A proline sits in a loop of this target, surrounded by polar and charged neighbours, with a tyrosine and a phenylalanine on strands close by. The protein is an FkbM family methyltransferase from Bacteroidota, possibly a single domain of it, and the binder is an antibody Fv. Every structure here is computed, as is every verdict on whether binding rises, falls or holds; nothing has been measured.

Target: MKQVIKKDSNCIDVGAHKGEILSQIIRLAPEGTHFAFEPIPALFENLKNNFPQVTLYPYALCNSKGESYFQWVKNAPAYSGLKKRTYAVQMPEIDQIRVETERLDQVIPENTRIDFIKIDVEGAEFEVLKGAERILRDNSPIIIFECGLGASEFYMTDPNEVFTFFQNLNLNIYTLEGFIKKQLPLSKELFLNMYQQNSEYYFVVSP

Starting design: VH: QVQLVESGGGLVKPGGSLRLSCAASGFDFSSHFMTWIRQAPGQGLEWVSYITSKRGRGYYADSVKGRFTISRDNAKNSLFLQMNSLRVEDTAVYYCARNKNLGSLDVWGQGTTVTVSS VL: DIQMTQSPSSLSASVGDRVTITCRASQSIYQYVNWYQQKPGKAPKLLIYAASKLQSGVPSRFSGSGSGTDFTLTISSLQPEDFATYYCQQNHGDSKPTFGQGTRLEIK

The predicted pose of the binder on its target:
């Protein structure tokens, strides 16, 4: 299942939601130190109760520290995020809640090894990544993140900037299937085409 | 079983150079950040430098930046601190330490003494 | 840089006493404080990490608390082997690691 997580891997789950990924992380890496982020209060409290061994924060991660409003989609919480977006449910029930924003580089201790990062924040993934440049540079972790039309476009994400960001860090981008099948990393042209065609939206980053 | 042993300390004149070594055993050295800490006589602990895992990127205290270089040789399980342009205020016991949970220093060597004196 | 200020700088106590040492950070550092014990002529030893988590092999009479800027190391019933110097250390993500100046704990 997660071919890259070892028993002592240190993992970060950004957008932990109900803790499904976090549960797998703990099963695969029981000796690791793990961090999780979930700004929705009800979900955060459940995670706190269910995962006392994990360092949990209620922050919405991005490239800056501050306060913002979070769009809580009560009848489809998985679509909740910092910006309004097109929702798959009819008649969404949306509340605004005030959340603190933070950079991952500030919250994660400087001299802590990080081996794996999962990012699923409904379009803010590149903002999270830009706030994590130190961690990525110092650790070269395996990253799973979403990037594509339908979510990241609401954050004005430029796929060319995404590719260049990882290229400057000497990190490669793969499709999820391509990584599992040990295929070559994506070229810039192929990544941009996939973004434009909306043919893939989960990507894996690896050294 | 996990062990760190420093060596390479000694007496040196101001402006001189020394290279400290730290031999590591009993753990997967290449997968850990490593740290140098120093303690001047009768003084507290001072962070000097740390290096990230694998080939490693070094970070330095302002007091030593440009003069000291941290490095590692993972094949030999060894950590190094090259100290150039030494000053009297660099006189200290230098400790090698392993980084672990949340950047804590869970294993320390016994230290090697550096004396910078004319 | 984040300054760590320990209080008191020295302390005399008797075996069996409850001892509290405090550490204040110049800005919020979440729970990223480590505590070390150092005996004369010896290397430091990790006691507490992440403000409150006990390092393996450390007696349960040691505990830590705090978050943000104010942190406390507590020894619930002082033993003869606990006379030492104690250091806090911050490990915040935007700052280089720094230590407090130390607290020397002496036998009364």
């Amino acid at each position: 299942m997660k071919q890259v997580i070892k028993k002592d891997s240190n993992c970060i789950d950004v957008g932990a939601h109900k803790g499904e990924i976090l549960s797998q992380i703990i099963r695969l890496a029981p000796e690791g130190t793990h961090f999780a982020f979930e700004p929705i209060p009800a979900l955060f409290e459940n995670l706190k109760n269910n995962f006392p061994q994990v360092t949990l924060y209620p922050y919405a991660l991005c490239n800056s520290k501050g306060e913002s409003y979070f769009q809580w989609v009560k009848n489809a919480p998985a679509y909740s995020g910092l910006k309004k977006r097109t929702y798959a449910v009819q008649m969404p029930e949306i509340d605004q809640i005030r959340v603190e924003t933070e950079r991952l580089d500030q919250v994660i201790p400087e001299n802590t090894r990080i081996d794996f990062i999962k990012i699923d924040v409904e379009g803010a993934e590149f903002e999270v990544l830009k706030g994590a440049e130190r961690i990525l540079r110092d650790n070269s972790p395996i990253i799973i993140f979403e990037c594509g039309l339908g979510a990241s476009e609401f954050y004005m994400t430029d796929p060319n900037e995404v590719f260049t960001f990882f290229q400057n860090l000497n990190l490669n981008i793969y499709t999820l299937e391509g990584f599992i099948k040990k295929q070559l990393p994506l070229s810039k042209e192929l990544f941009l085409n996939m973004y434009q065609q909306n043919s893939e939206y989960y990507f894996v980053v690896s050294p | 079983q996990v062990q760190l042993v420093e060596s390479g300390g000694g007496l040196v004149k101001p402006g001189g150079s020394l290279r400290l070594s730290c031999a590591a055993s009993g753990f997967d050295f290449s997968s850990h950040f490593m740290t140098w800490i120093r303690q001047a006589p009768g003084q507290g602990l001072e962070w000097v430098s740390y290096i990230t895992s694998k080939r490693g990127r070094g970070y330095y205290a302002d007091s030593v930046k440009g003069r000291f270089t941290i490095s590692r040789d993972n094949a030999k399980n060894s950590l190094f601190l090259q100290m150039n342009s030494l000053r009297v205020e660099d006189t200290a016991v230098y400790y090698c330490a392993r980084n672990k949970n949340l950047g804590s220093l869970d294993v320390w060597g016994q230290g090697t003494t550096v004396t910078v004196s004319s | 840089d984040i300054q760590m200020t320990q209080s008191p700088s020295s302390l005399s106590a008797s075996v069996g006493d409850r001892v509290t040492i405090t550490c204040r950070a110049s800005q919020s550092i979440y729970q990223y404080v480590n505590w070390y014990q150092q005996k004369p002529g010896k290397a430091p030893k990790l006691l507490i990490y992440a403000a409150s988590k006990l390092q393996s092999g450390v007696p349960s009479r040691f505990s830590g608390s705090g978050s943000g800027t104010d942190f406390t190391l507590t020894i619930s019933s002082l033993q003869p082997e606990d006379f030492a110097t104690y250091y806090c250390q911050q490990n915040h993500g935007d700052s280089k690691p720094t230590f407090g100046q130390g607290t020397r704990l002496e036998i009364k």

Numbering runs sequentially along each chain. Each variant is built on, and compared with, the best design so far, called the reference.

## Light-chain 91 and 92

Problem: After light-chain N91S/H92F, does the binder bind the target more or less avidly?

Solution: Less avidly, the prediction says. In the reference, these CDR-L3 residues reach the target separately: Asn91 hydrogen bonds to its Asn111, and His92 rests against its Gln106. The variant has no reliable placement. Serine may be too short, or phenylalanine ill suited to a polar neighbour, but the pair cannot tell us which.

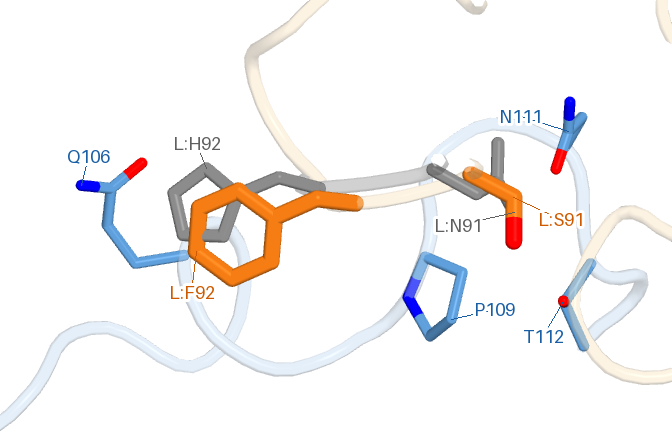
Light-chain N91S/H92F with target Gln106 and Asn111, showing old side chains in gray, new ones in orange and target residues in blue. Here and below, any dashes link polar atoms that lie close in one sampled model; only those that persist from model to model count as bonds in the text.

## Light-chain 31 and 93

Problem: Is light-chain Q31W/G93D bad news for binding?

Solution: Yes, very bad news by the computation. Gln31 in CDR-L1 ordinarily hydrogen bonds to target Tyr57, and the backbone of Gly93 in CDR-L3 to target Arg134. Both mutations add bulk, one adds charge, and the resulting complex is too uncertain to interpret.

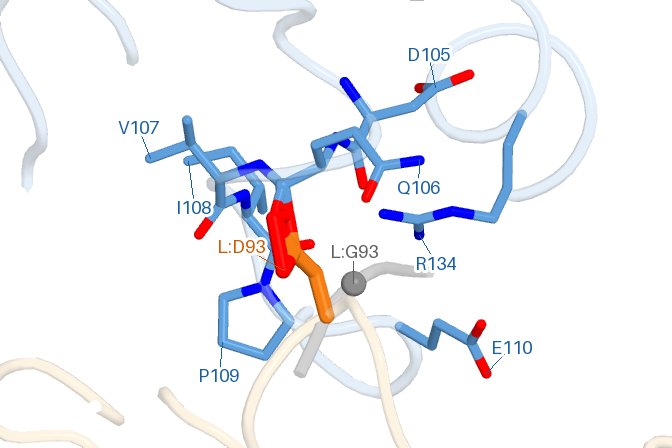
Light-chain G93D with target Gln106, Glu110 and Arg134.

## Leucine at light-chain 32

Problem: Is light-chain Y32L an upgrade over the reference?

Solution: No, it is a steep predicted downgrade. Tyr32 in CDR-L1 lies against target Val107 and Pro109 while hydrogen bonding to target Tyr57 and the Val107 backbone. Leucine is hydrophobic but has neither a flat ring nor a hydroxyl, which may be why no convincing pose emerges.

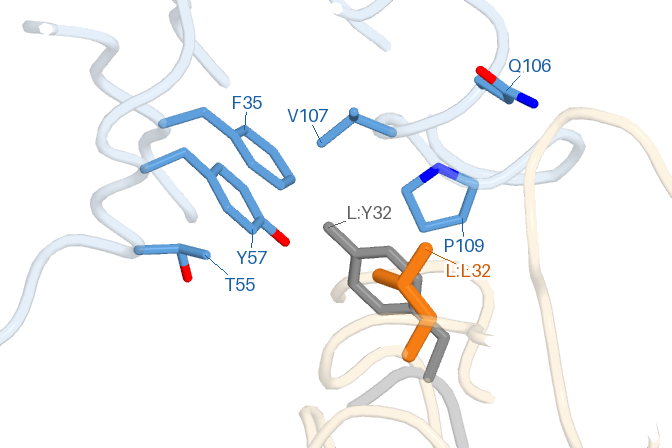
Light-chain Y32L with target Tyr57, Val107 and Pro109.

## Phenylalanine at light-chain 32

Problem: Does light-chain Y32F sacrifice binding strength?

Solution: Yes, a great deal of predicted strength goes. Phenylalanine keeps the ring and removes only the hydroxyl, yet the binder can no longer be placed with confidence. The hydrogen bonds to target Tyr57 and Val107 therefore look central to what this tyrosine does.

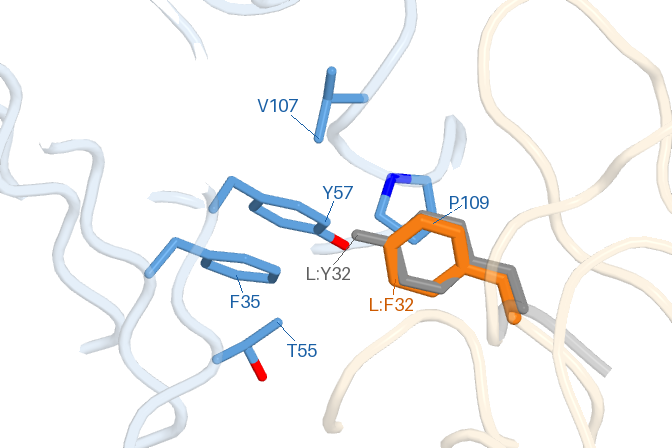
Light-chain Y32F with target Tyr57, Val107 and Pro109.

## Methionine at light-chain 93

Problem: Is light-chain G93M likely to make the binder stickier?

Solution: No, it is expected to be far less sticky, and its pose is uncertain. Gly93 reaches target Arg134 through its backbone, which methionine could in principle do too. Perhaps the loop needs glycine's flexibility, or lacks room for a side chain. Either would also fit the variant containing G93D.

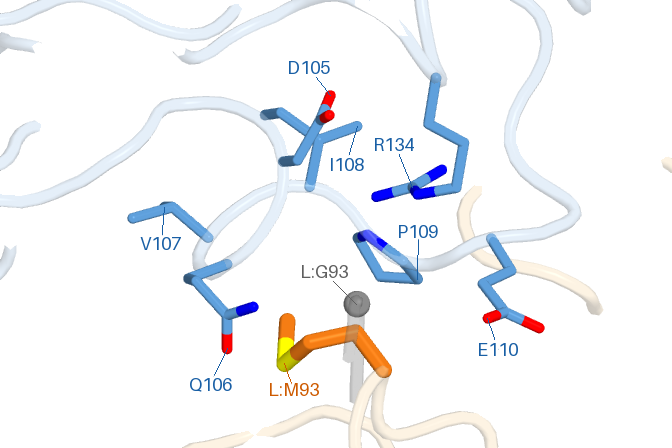
Light-chain G93M with target Gln106, Glu110 and Arg134.

## Light-chain 30 and 32

Problem: After light-chain Y30F/Y32S, is binding more or less avid?

Solution: Much less avid, it seems from the modelling, which yields no dependable complex. Tyr30 in CDR-L1 touches target Tyr59 and Val107 and hydrogen bonds to target Glu102. Phenylalanine gives up that bond, while serine strips the ring from position 32. Given the earlier results there, Y32S could be enough to explain the drop, though it is not isolated.

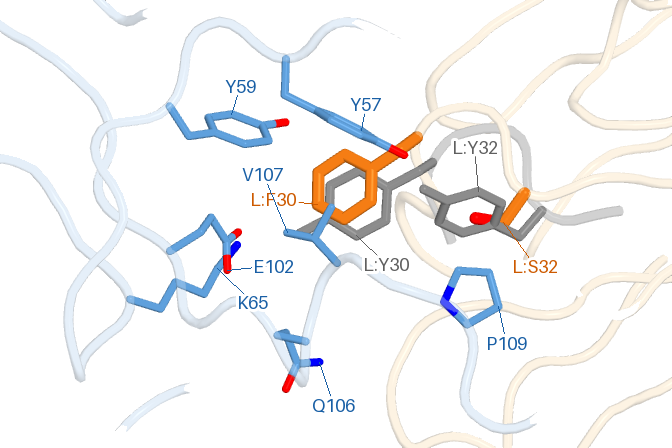
Light-chain Y30F/Y32S with target Tyr57, Tyr59, Glu102, Val107 and Pro109.

## Heavy-chain 52 and light-chain 31

Problem: Is heavy-chain T52Y together with light-chain Q31I bad news for binding?

Solution: Yes, the predicted loss is large. Thr52 in CDR-H2 sits against target Asp138, where a tyrosine might be crowded. Isoleucine cannot reproduce the hydrogen bond from Gln31 to target Tyr57. With no trustworthy structure, the blame stays undivided.

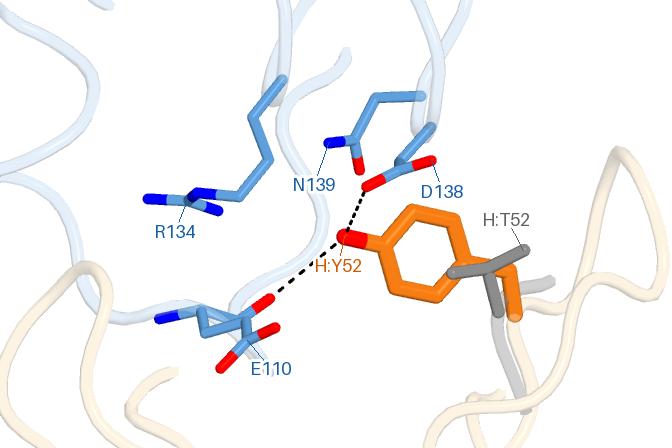
Heavy-chain T52Y with target Arg134, Asp138 and Asn139.

## Glycine at light-chain 94

Problem: Is light-chain D94G an upgrade over the reference?

Solution: Yes, a large predicted upgrade. Asp94 in CDR-L3 forms a salt bridge with target Arg103 and touches target Gln106. Glycine gives up both and hydrogen bonds through its backbone to target Glu110. Light-chain Asn91 also gains a backbone-to-backbone bond with Glu110, while light-chain Gly93 loses its bond to Arg134.

Removing the side chain plausibly lets the loop settle against Glu110, an arrangement that seems worth more than the salt bridge. This variant becomes the reference.

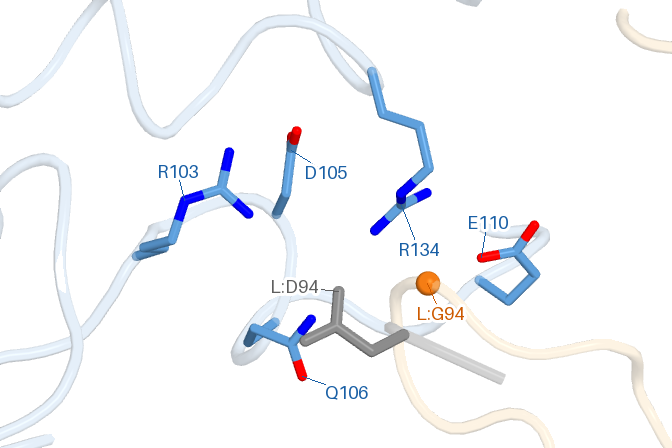
Light-chain D94G with target Arg103, Gln106 and Glu110.

## Heavy-chain 33 and light-chain 30

Problem: Does heavy-chain F33Y together with light-chain Y30L sacrifice binding strength?

Solution: No, predicted strength improves. In CDR-H1, Tyr33 keeps the phenylalanine's packing along target Asn111, Thr112 and Arg113 and adds a hydrogen bond to target Asn139. Light-chain Leu30 retains contact with target Val107 but lets go of the target's Tyr59 and Glu102. The new hydroxyl is a tempting explanation, but neither mutation is tested alone. Both are carried forward.

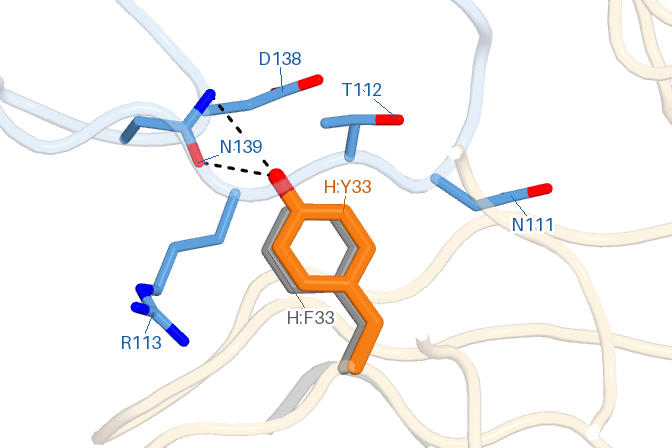
Heavy-chain F33Y with target Asn111, Thr112, Arg113 and Asn139.

## Phenylalanine at light-chain 30

Problem: Is light-chain L30F likely to make the binder stickier?

Solution: No, predicted binding is about unchanged. Phenylalanine keeps leucine's contact with target Val107 and also reaches target Tyr59, to no evident benefit. The position seems to accept either hydrophobic shape, which adds to the suspicion that Y32S drove the loss in Y30F/Y32S. Leu30 stays.

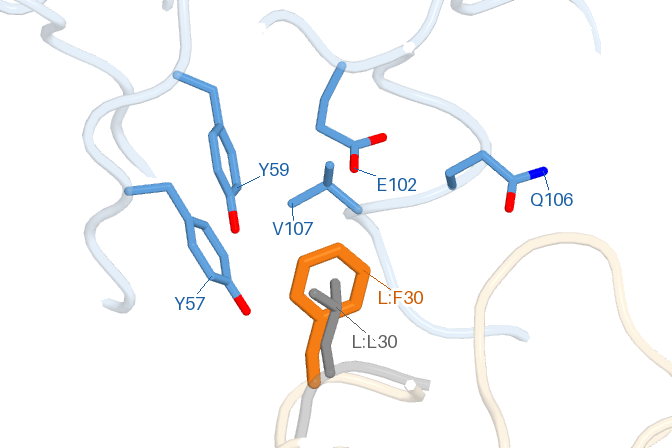
Light-chain L30F with target Tyr59 and Val107.

## Tyrosine at heavy-chain 53

Problem: After heavy-chain S53Y, does the binder bind more or less avidly?

Solution: Apparently neither; computed binding holds about level. Ser53 in CDR-H2 only grazes target Arg113, whereas tyrosine leans against it, and heavy-chain Lys54 picks up a hydrogen bond to the backbone of target Ser140. The contacts do not explain why these additions bring no gain. The reference keeps its serine.

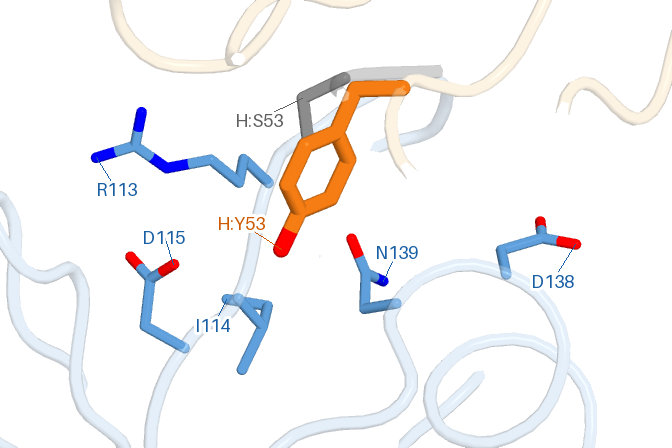
Heavy-chain S53Y with target Arg113, Asp138 and Asn139.

## Heavy-chain 33 and light-chain 32

Problem: Is heavy-chain Y33W together with light-chain Y32R bad news for binding?

Solution: Yes, the forecast is much worse, and the pose is unresolved. Tryptophan puts a larger ring where Tyr33 lines target Asn111 through Arg113, and removes the hydroxyl that reaches target Asn139. Arginine replaces the ring lying on target Val107 and Pro109 with a flexible, charged chain. Either change could be responsible.

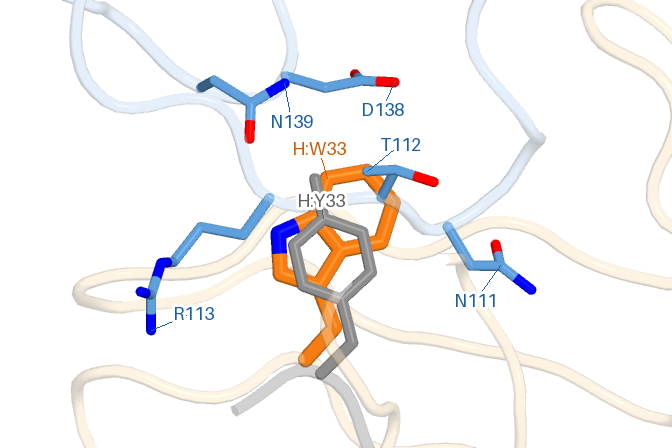
Heavy-chain Y33W with target Asn111, Thr112, Arg113 and Asn139.

## Methionine at light-chain 94

Problem: Is light-chain G94M an upgrade over the reference?

Solution: No, it is a predicted downgrade. Methionine makes contact with target Asp105 and Arg134, and heavy-chain Asn101 gains a hydrogen bond to target Thr33, but the backbone bond from position 94 to target Glu110 disappears. Aspartate lacks that bond too, suggesting that a side chain here keeps the loop from its preferred fit.

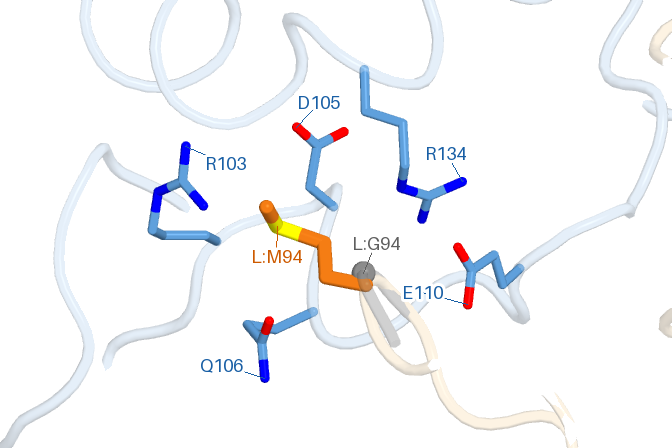
Light-chain G94M with target Asp105, Glu110 and Arg134.

## Tyrosine at heavy-chain 102

Problem: Does heavy-chain L102Y sacrifice binding strength?

Solution: No, strength is predicted to rise. Leu102 in CDR-H3 covers target Thr33, Phe35 and Pro109. Tyrosine keeps all of these and extends to target Thr55, touching it and hydrogen bonding to it. The backbone of heavy-chain Gly103 also picks up a bond to target Thr112. A ring with a polar tip appears well matched to a hydrophobic patch bordered by threonines. This variant is the new reference.

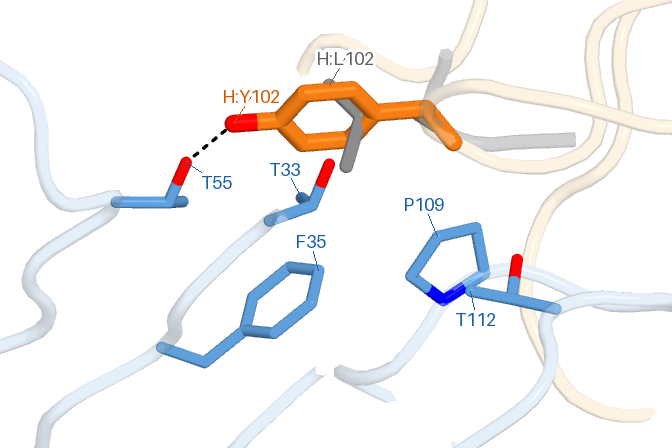
Heavy-chain L102Y with target Thr33, Phe35, Thr55 and Pro109.

## Arginine at light-chain 32

Problem: Is light-chain Y32R on its own likely to make the binder stickier?

Solution: No, it is modelled as far less sticky. Arginine preserves the hydrogen bonds to target Tyr57 and the Val107 backbone and still touches target Pro109. It loses the packing against Val107, however, and light-chain His92 loses a bond to the backbone of target Gln106.

Phenylalanine offers the ring without the hydrogen bonds, and arginine the bonds without the ring, so the site seems to need both. This result also means that Y33W need not be the culprit in the earlier pair.

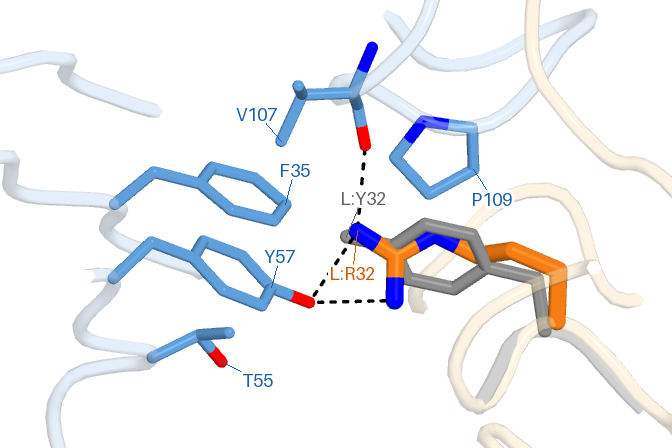
Light-chain Y32R with target Tyr57, Val107 and Pro109.

## What the target wants

The best design carries heavy-chain F33Y/L102Y and light-chain Y30L/D94G. Its predicted binding is far better than the starting design's, and its interface is modelled with confidence.

Final design: VH: QVQLVESGGGLVKPGGSLRLSCAASGFDFSSHYMTWIRQAPGQGLEWVSYITSKRGRGYYADSVKGRFTISRDNAKNSLFLQMNSLRVEDTAVYYCARNKNYGSLDVWGQGTTVTVSS VL: DIQMTQSPSSLSASVGDRVTITCRASQSILQYVNWYQQKPGKAPKLLIYAASKLQSGVPSRFSGSGSGTDFTLTISSLQPEDFATYYCQQNHGGSKPTFGQGTRLEIK

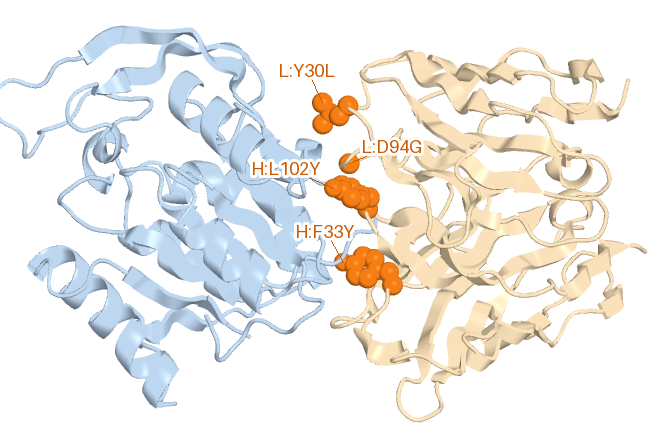
The final complex, with the target in pale blue, the binder in pale orange and side chains that differ from the start as orange spheres.

The predictions favor tyrosines that pack and hydrogen bond at once. Light-chain Tyr32 and heavy-chain Tyr102 both rest on target Pro109, with bonds to the target's Tyr57 and Val107 backbone from the former and to its Thr55 from the latter. Heavy-chain Tyr33 plays a similar part along target Asn111 through Arg113 and at Asn139, although its benefit is seen only alongside light-chain Y30L.

In CDR-L3 they favor glycine at light-chain 93 and 94, with the loop's backbone bonding to target Glu110. Light-chain Gln31, Asn91 and His92 and heavy-chain Thr52 are sensible to keep, though the evidence comes only from paired mutations. There is more latitude at light-chain 30, which takes leucine or phenylalanine, and at heavy-chain 53, which takes serine or tyrosine.

The predictions argue against replacing light-chain Tyr32, adding side chains to those CDR-L3 glycines, or assuming that a salt bridge or an extra contact must help.